Interviewer: The target is a rhodanese domain-containing protein from Chloropicon: MEMVRLTARQWDVRGCLKGRRGGGRRYVSRVSAAMSPGGGRLIDGNRPTSPKAWKIQYKALKEKRVREVLGSDIDGLRRRGALLIDVRPSEEYDAGHIEGSLNVPLYKLIDGWSPQQCARKATFAFFGIFNGTEYNDKFESDLQALTDAKDEIVLICSTGGTLNPDQKSQSRAQSRSLMAAYDMIGLGYEKIRFLDGGYNQWRNEEREIVVND

The starting minibinder is: EEYEEEIEKEREERMRALNAMKEIMLRILRRLEELAERIEDPEGREAAERLIRALKEEVENAPEEFADYLEIQ

The two are predicted to dock like this:
């Protein structure tokens, strides 16, 4: 696909080495960490999307005082230097995103042809899901290439999630933003926020968006 | 609270449907395994068996993963 070729060239044009030694790191043991189906590290032996993992994530997020922000807060946050990080898959980001946000997907569309990837696509399709995803193993490195741990970060996903579930009517408190926030705590980030209602609420409030094509 | 009970009921119903679909797919995969054993070309047989194993892995975990996929965005 053309995206694969553009990724390689964009990598060169930006002059960014992802803040790591790519070839050497990619060489390191390929079996060193326990991984969940679909990718992503296990949390205390649990899939990162599981209810048991969520209890662990929730506790850490409350202890670190990860905070919800409203769409009305975004302009002010951006002006004071906060970085807007959209963790949605790149296709969703390109179809519409908040001005000034950067895309660092937590999960990405399955874009390869390995036997496992083909099996995963077919299984999603059997269950009626044609835009199936897998964990982005470059999430942490790409985030660290674009940000510093001292930055104020506002995470954007589709639904936002909540750390006050008894005050919300969402079907699930866990969100991609909150999963990303948990991973970022482990990377040493201290000023983590997430957008209330995510991109969906931003759209429902009829706020401006940017489209990439 | 009342919302928590409704959410759990919805997940349980979804999980039942997903597990029923899983069992259908596992039956299909078992039959595909039997057919793959009859492939005469050794390279073709091995490729088919690898794909079927990958499918079984994905299907085995699919109910929980796809419930999570539908609920966590």
């Amino acid at each position: 696909m053309e995206m694969v070729r553009l990724t390689a060239r964009q990598w060169d044009v930006r002059g960014c080495l992802k803040g790591r030694r790519g070839g050497g790191r990619r060489y390191v043991s390929r079996v060193s960490a326990a991984m969940s189906p679909g990718g992503g590290r296990l949390i205390d032996g649990n899939r990162p999307t599981s209810p048991k993992a969520w209890k662990i994530q929730y506790k850490a997020l409350k202890e670190k005082r990860v905070r919800e922000v409203l769409g009305s807060d975004i302009d002010g946050l951006r002006r004071r230097g906060a970085l807007l990080i959209d963790v949605r898959p790149s296709e969703e980001y390109d179809a519409g995103h908040i001005e000034g946000s950067l895309n660092v997907p937590l999960y990405k569309l399955i874009d390869g042809w390995s036997p496992q990837q083909c099996a995963r696509k077919a299984t999603f399709a059997f269950f009626g899901i044609f835009n199936g995803t897998e964990y982005n193993d470059k999430f942490e490195s790409d985030l660290q290439a674009l940000t510093d741990a001292k930055d104020e970060i506002v995470l954007i996903c589709s639904t936002g999630g909540t750390l006050n579930p008894d005050q919300k009517s969402q079907s699930r408190a866990q969100s991609r933003s909150l999963m990303a926030a948990y991973d970022m705590i482990g990377l040493g980030y201290e000023k983590i926020r997430f957008l209330d209602g995510g991109y969906n609420q931003w759209r429902n409030e009829e706020r401006e968006i940017v489209v990439n094509d | 609270e009342e919302y928590e009970e409704e959410i759990e009921k919805e997940r349980e119903e979804r999980m039942r449907a997903l597990n029923a679909m899983k069992e259908i797919m596992l039956r299909i995969l078992r039959r595909l395994e039997e057919l793959a054993e009859r492939i005469e070309d050794p390279e073709g047989r091995e490729a088919a068996e690898r794909l079927i194993r990958a499918l079984k892995e994905e299907v085995e975990n699919a109910p929980e993963e796809f419930a999570d996929y539908l609920e966590i965005q």

Designer: All structures and binding effects here are computed estimates, untested by experiment.

Interviewer: Do M to W at position 21 and L to R at position 55 leave the target bound more firmly?

Designer: No, far less firmly in the prediction, so the starting design stays. Binder M21 lies against target F126 and F127, and binder L55 against target A119. Extra bulk or charge may disrupt these nonpolar contacts, but the variant cannot be placed reliably.

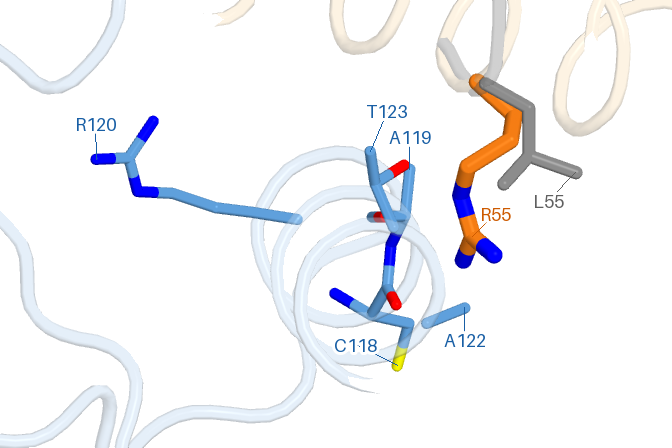
L to R at position 55, overlaid on the earlier pose near target A119, with the old side chain gray, the new orange and target residues blue. Dashes in these pictures mark polar contacts in a single prediction; only those that persist from model to model count as bonds in the text.

Interviewer: Is K to Y at position 56 a favorable substitution?

Designer: Yes, it is predicted to be favorable, and this becomes the current lead. Neither side chain on the second helix keeps contact with the target. Binder A54 gains a backbone hydrogen bond to target Q116, but other contacts disappear, leaving the improvement unexplained.

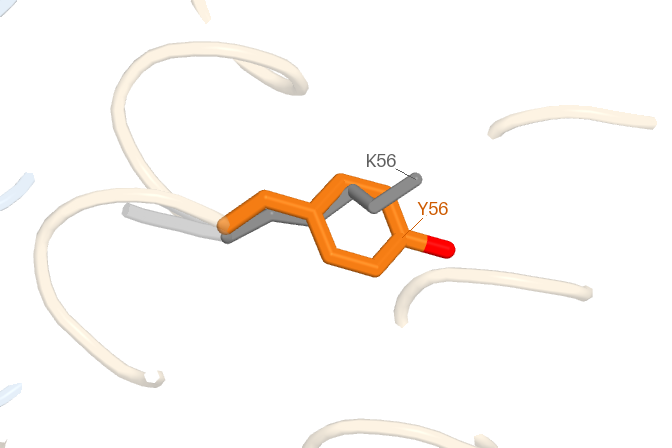
K to Y at position 56, with no target residue close enough to draw.

Interviewer: What happens to binding with I to Y at position 72?

Designer: It is predicted to go down. Binder I72 nestles among target T49, R172, Q174 and S175, whereas tyrosine meets target T159 and R172. The ring may be too large: the binder shifts, and its D68 loses target R47 and T49.

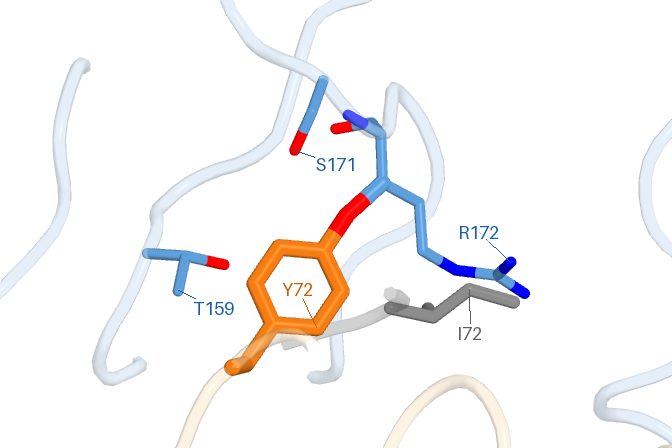
I to Y at position 72, beside target T159, S171 and R172.

Interviewer: Does I to L at position 7 strengthen the binder's hold?

Designer: No, modeled binding stays roughly where it was, so I7 remains. Leucine on the first helix touches target S171, where isoleucine has no persistent contact, but that apparently adds little.

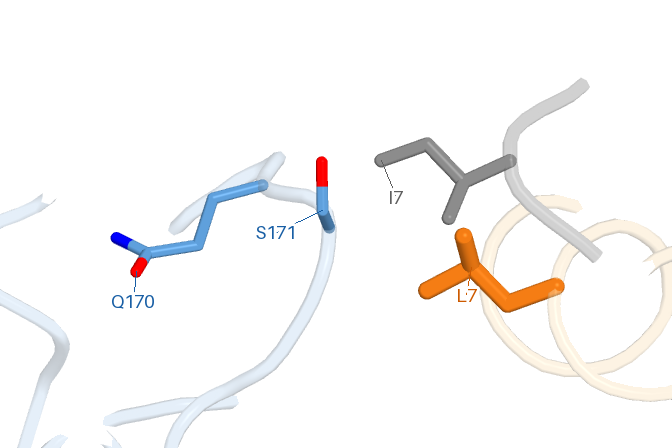
I to L at position 7, beside target Q170 and S171.

Interviewer: What happens to affinity with Y to N at position 69?

Designer: Predicted affinity falls. Binder Y69 rests against target F124 and I129 and hydrogen-bonds to target N131. Asparagine only grazes target R176, and is probably too short and polar to replace the ring.

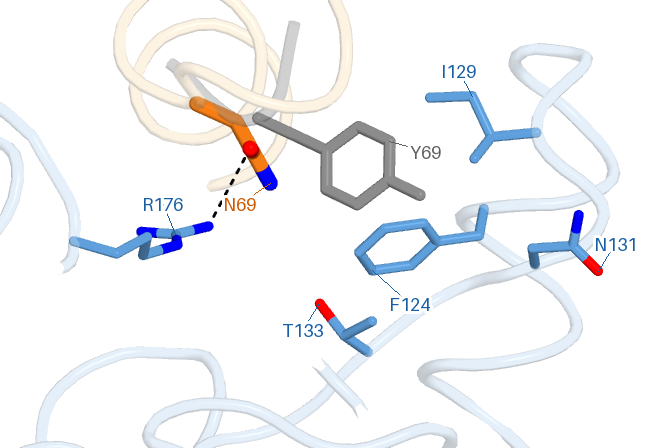
Y to N at position 69, with target F124, I129, N131 and R176.

Interviewer: With E to V at position 57 and Q to D at position 73, is the target held more firmly?

Designer: No, less firmly, as modeled. Binder V57 trades a glancing contact with target Q116 for packing against target P37, while the binder's last residue loses its backbone hydrogen bond to target S158. Either substitution could be responsible.

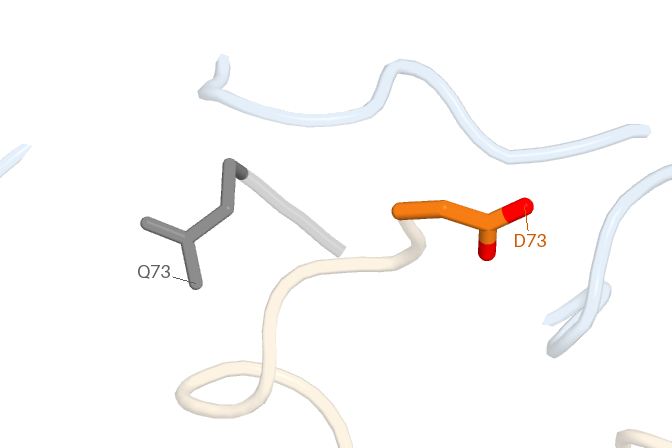
Q to D at position 73, with no target residue close enough to draw.

Interviewer: Are M to L at position 21 and Q to S at position 73 favorable together?

Designer: No, the prediction is unfavorable. Binder L21 keeps methionine's contacts with target F126 and F127, but binder S73 lets go of target S158. The binder also moves, separating its D68 from target R47 and T49.

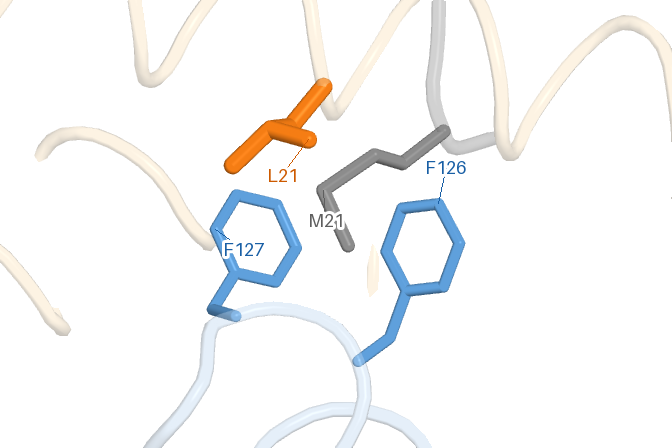
M to L at position 21, beside target F126 and F127.

Interviewer: How does binding respond to I to T at position 72?

Designer: It is expected to drop. Threonine hydrogen-bonds to target R176 but gives up packing against target T49 and S175, and binder Y69 loses its hydrogen bonds to target N131. A small polar side chain seems to fill this site poorly.

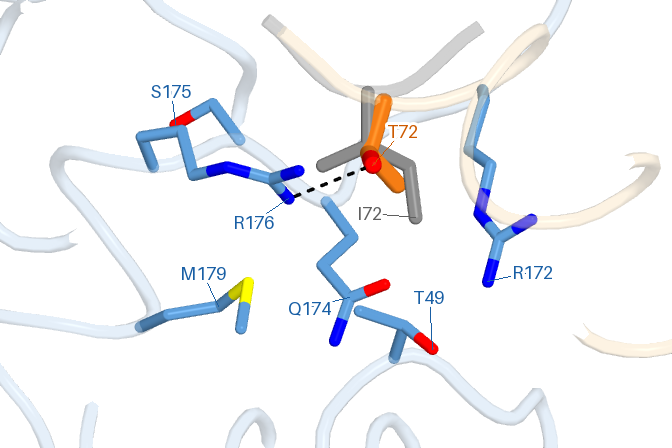
I to T at position 72, among target T49, R172, Q174, S175 and R176.

Interviewer: Do L to A at position 51 and D to S at position 68 strengthen binding?

Designer: No, computed binding gets much weaker. Binder D68 forms salt bridges with target R47 and R172 and a hydrogen bond with target T49. Serine keeps none, and the pose changes. Alanine also removes binder L51's faint contacts around target A119, so I cannot blame serine alone.

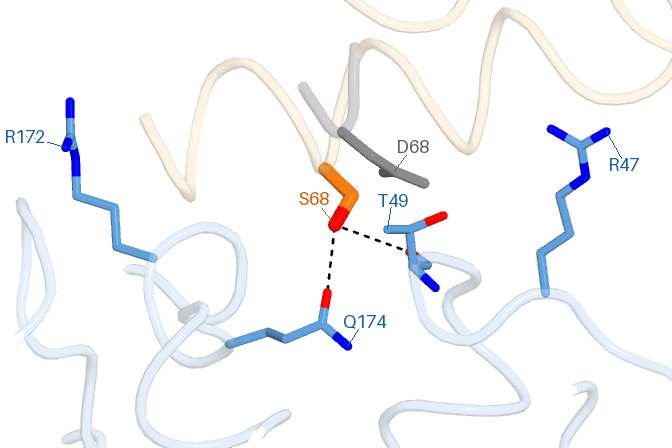
D to S at position 68, with target R47, T49 and R172.

Interviewer: What does Q to S at position 73 do to affinity by itself?

Designer: Predicted affinity falls. The backbone hydrogen bond to target S158 disappears, as do binder Y69's hydrogen bonds to target N131. Since aspartate also loses the backbone bond, glutamine may help position the binder's tail.

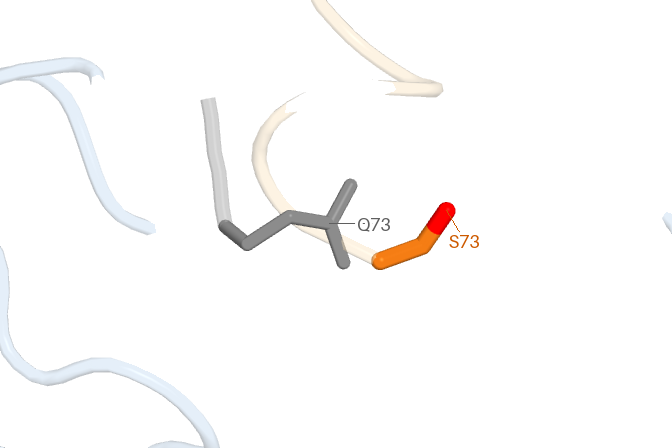
Q to S at position 73, with no target residue close enough to draw.

Interviewer: Do M to Y at position 25 and V to A at position 59 give a firmer hold?

Designer: Yes, a firmer one is predicted, and both join Y56 in the current lead. Binder Y25 keeps methionine's contact with target F126 and adds packing and a hydrogen bond to target T123. Binder V59 only brushes that threonine, and alanine withdraws from it. This may make room for the ring, though neither substitution is assessed alone.

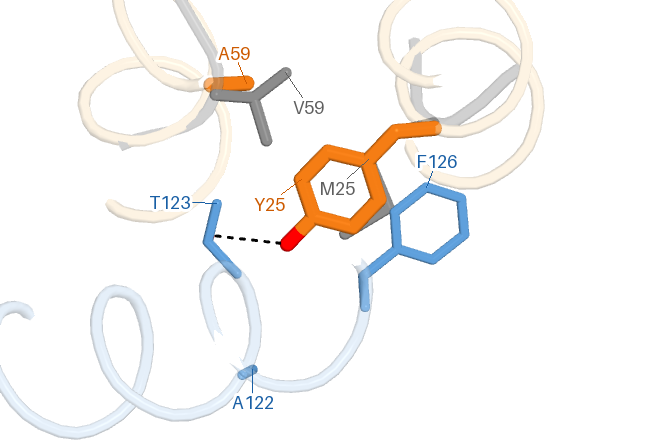
M to Y at position 25 and V to A at position 59, beside target A122, T123 and F126.

Interviewer: Is it favorable to combine D to E at position 68 with Y to K at position 69?

Designer: No, it is computed to be unfavorable. Binder E68 pairs with target R176 and binder K69 with target E92, in an altered pose. These new salt bridges apparently cannot replace the old residues' contacts with target R47, T49, R172, F124 and N131.

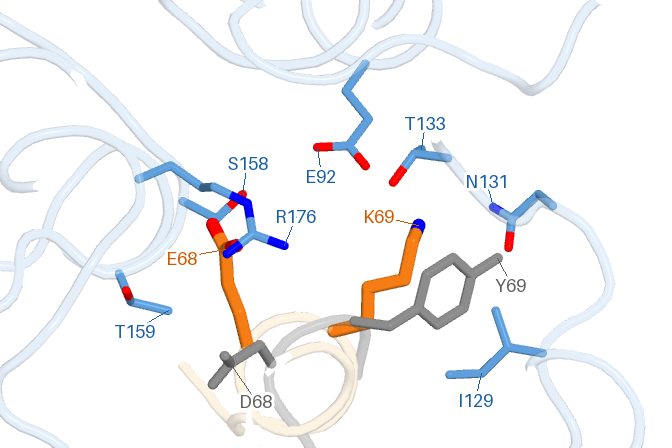
D to E at position 68 and Y to K at position 69, with target E92, I129, N131 and R176.

Interviewer: What happens to binding in the variant with I to L at position 72?

Designer: It is predicted to go up, making this the current lead. Leucine keeps target T49, R172 and Q174 and lies against R176 in place of S175. The binder resettles, and its Y69 adds packing against target N131. Leucine's different branching may fit the site better.

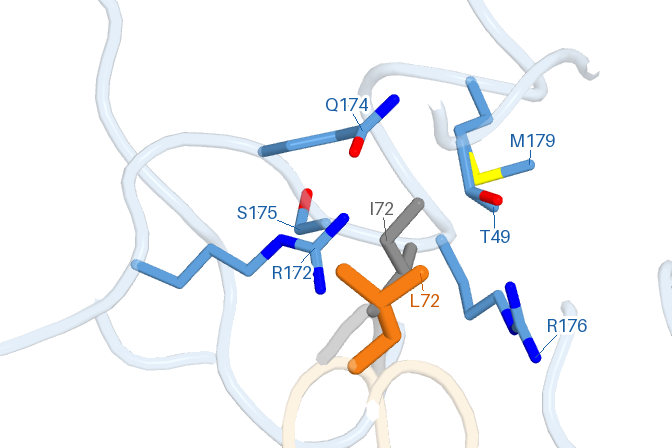
I to L at position 72, among target T49, R172, Q174, S175 and R176.

Interviewer: Do M to L at position 15 and E to L at position 65 strengthen the hold?

Designer: No, modeled binding becomes far weaker. Binder position 15 has no lasting target contact either way. Binder E65 forms salt bridges with target R47 and R120, which leucine exchanges for contact with target F124 as the pose moves. Losing that charge pairing is a plausible cause.

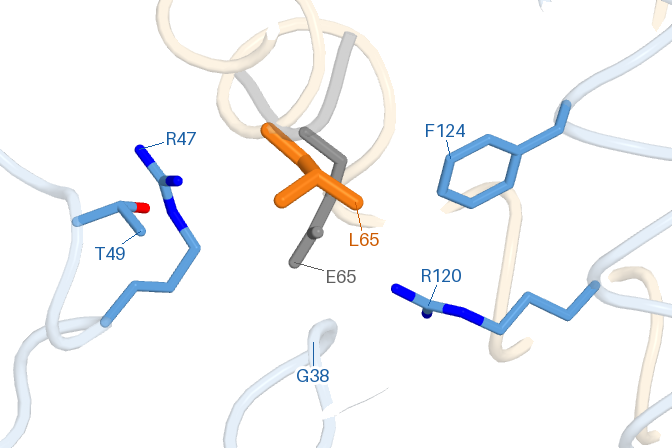
E to L at position 65, with target R47, R120 and F124.

Interviewer: What happens to affinity with K to Q at position 22?

Designer: Computed affinity falls. Both side chains only skim target F127 from the first helix, so the contacts do not explain the decline.

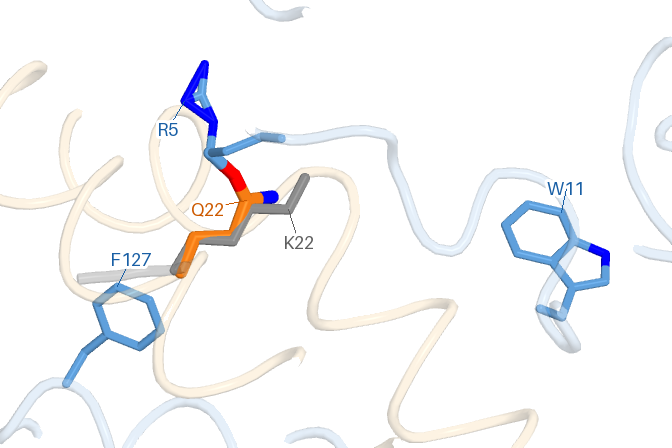
K to Q at position 22, with target R5, W11 and F127.

Interviewer: Do L to F at position 51 and E to T at position 71 leave the target more firmly bound?

Designer: No, far less firmly, by prediction. Binder F51 presses against target C118 and A119, where leucine makes little contact, and binder T71 replaces a salt bridge to target R172 with a hydrogen bond. The binder shifts, and its E65 and D68 each lose a salt bridge, suggesting wider disruption of the charged contacts.

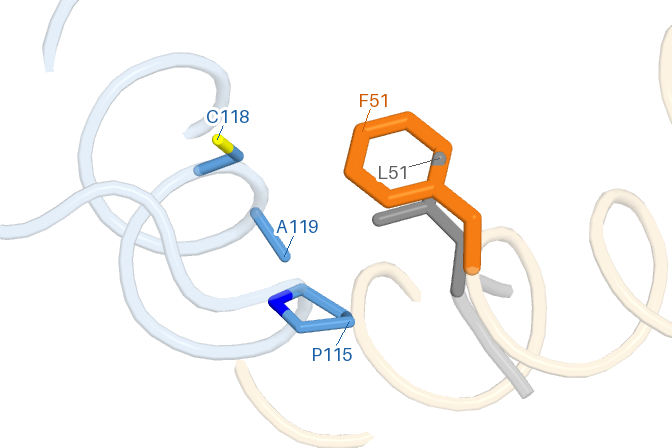
L to F at position 51, beside target P115, C118 and A119.

Interviewer: Are R to Y at position 11 and E to L at position 65 favorable?

Designer: No, they are predicted to be strongly unfavorable. Tyrosine removes a positive charge near target R172 and touches target S50 and P51. Leucine meets target G38 and F124 but again forfeits both salt bridges, and the pose changes. Both variants carrying binder L65 fare badly, which implicates it without isolating it.

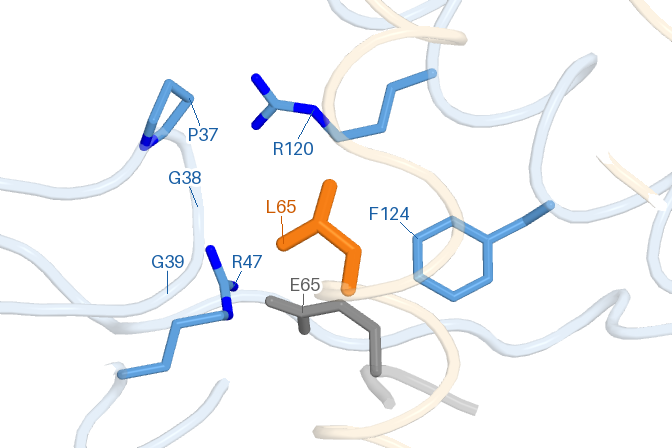
E to L at position 65, with target G38, R47, R120 and F124.

Interviewer: What happens to binding with D to E at position 68 alone?

Designer: It is expected to go down. Glutamate keeps target R47 and T49 but loses the salt bridge to target R172, and binder E65 loses its bridge to target R47. With charge unchanged, side-chain length seems to matter.

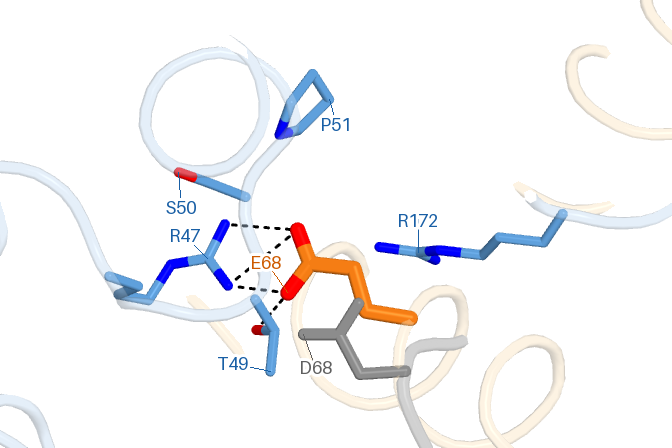
D to E at position 68, with target R47, T49 and R172.

Interviewer: Which design is best overall?

Designer: The one combining M to Y at position 25, K to Y at position 56, V to A at position 59 and I to L at position 72. It is predicted to bind far better than the start: EEYEEEIEKEREERMRALNAMKEIYLRILRRLEELAERIEDPEGREAAERLIRALYEEAENAPEEFADYLELQ

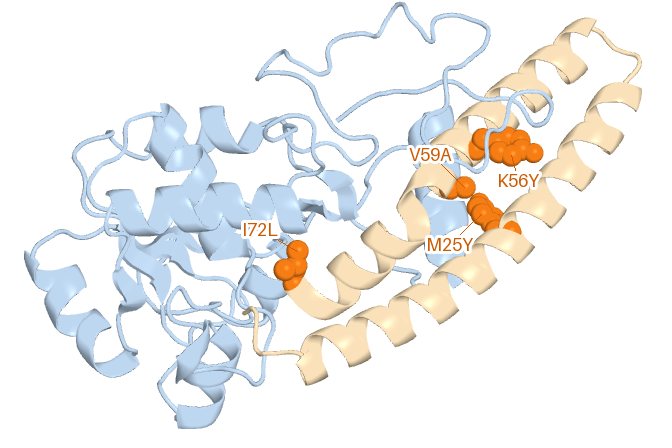
The final complex, with the target pale blue, the binder pale orange and substituted side chains as orange spheres.

Interviewer: What does this target want from a binder?

Designer: The predictions favor nonpolar cover for target F126 and F127, supplied by binder L18, M21, I24, Y25, I28, A62 and F66. Binder Y25, introduced alongside A59, and Y69 combine ring packing with hydrogen bonds. Target R47, R120 and R172 are met by acidic binder residues E58, E65, D68 and E71, with aspartate preferred at 68. At the binder's tail, leucine does best at 72 and glutamine at 73. Binder Y56 and K22 are also favored, for unclear reasons.

The predictions argue against tyrosine or threonine at 72, asparagine at 69 and serine at 73. Less certainly, since the evidence comes from paired substitutions, they discourage removing the acids at 65, 68 and 71, or putting tryptophan at 21 with arginine at 55.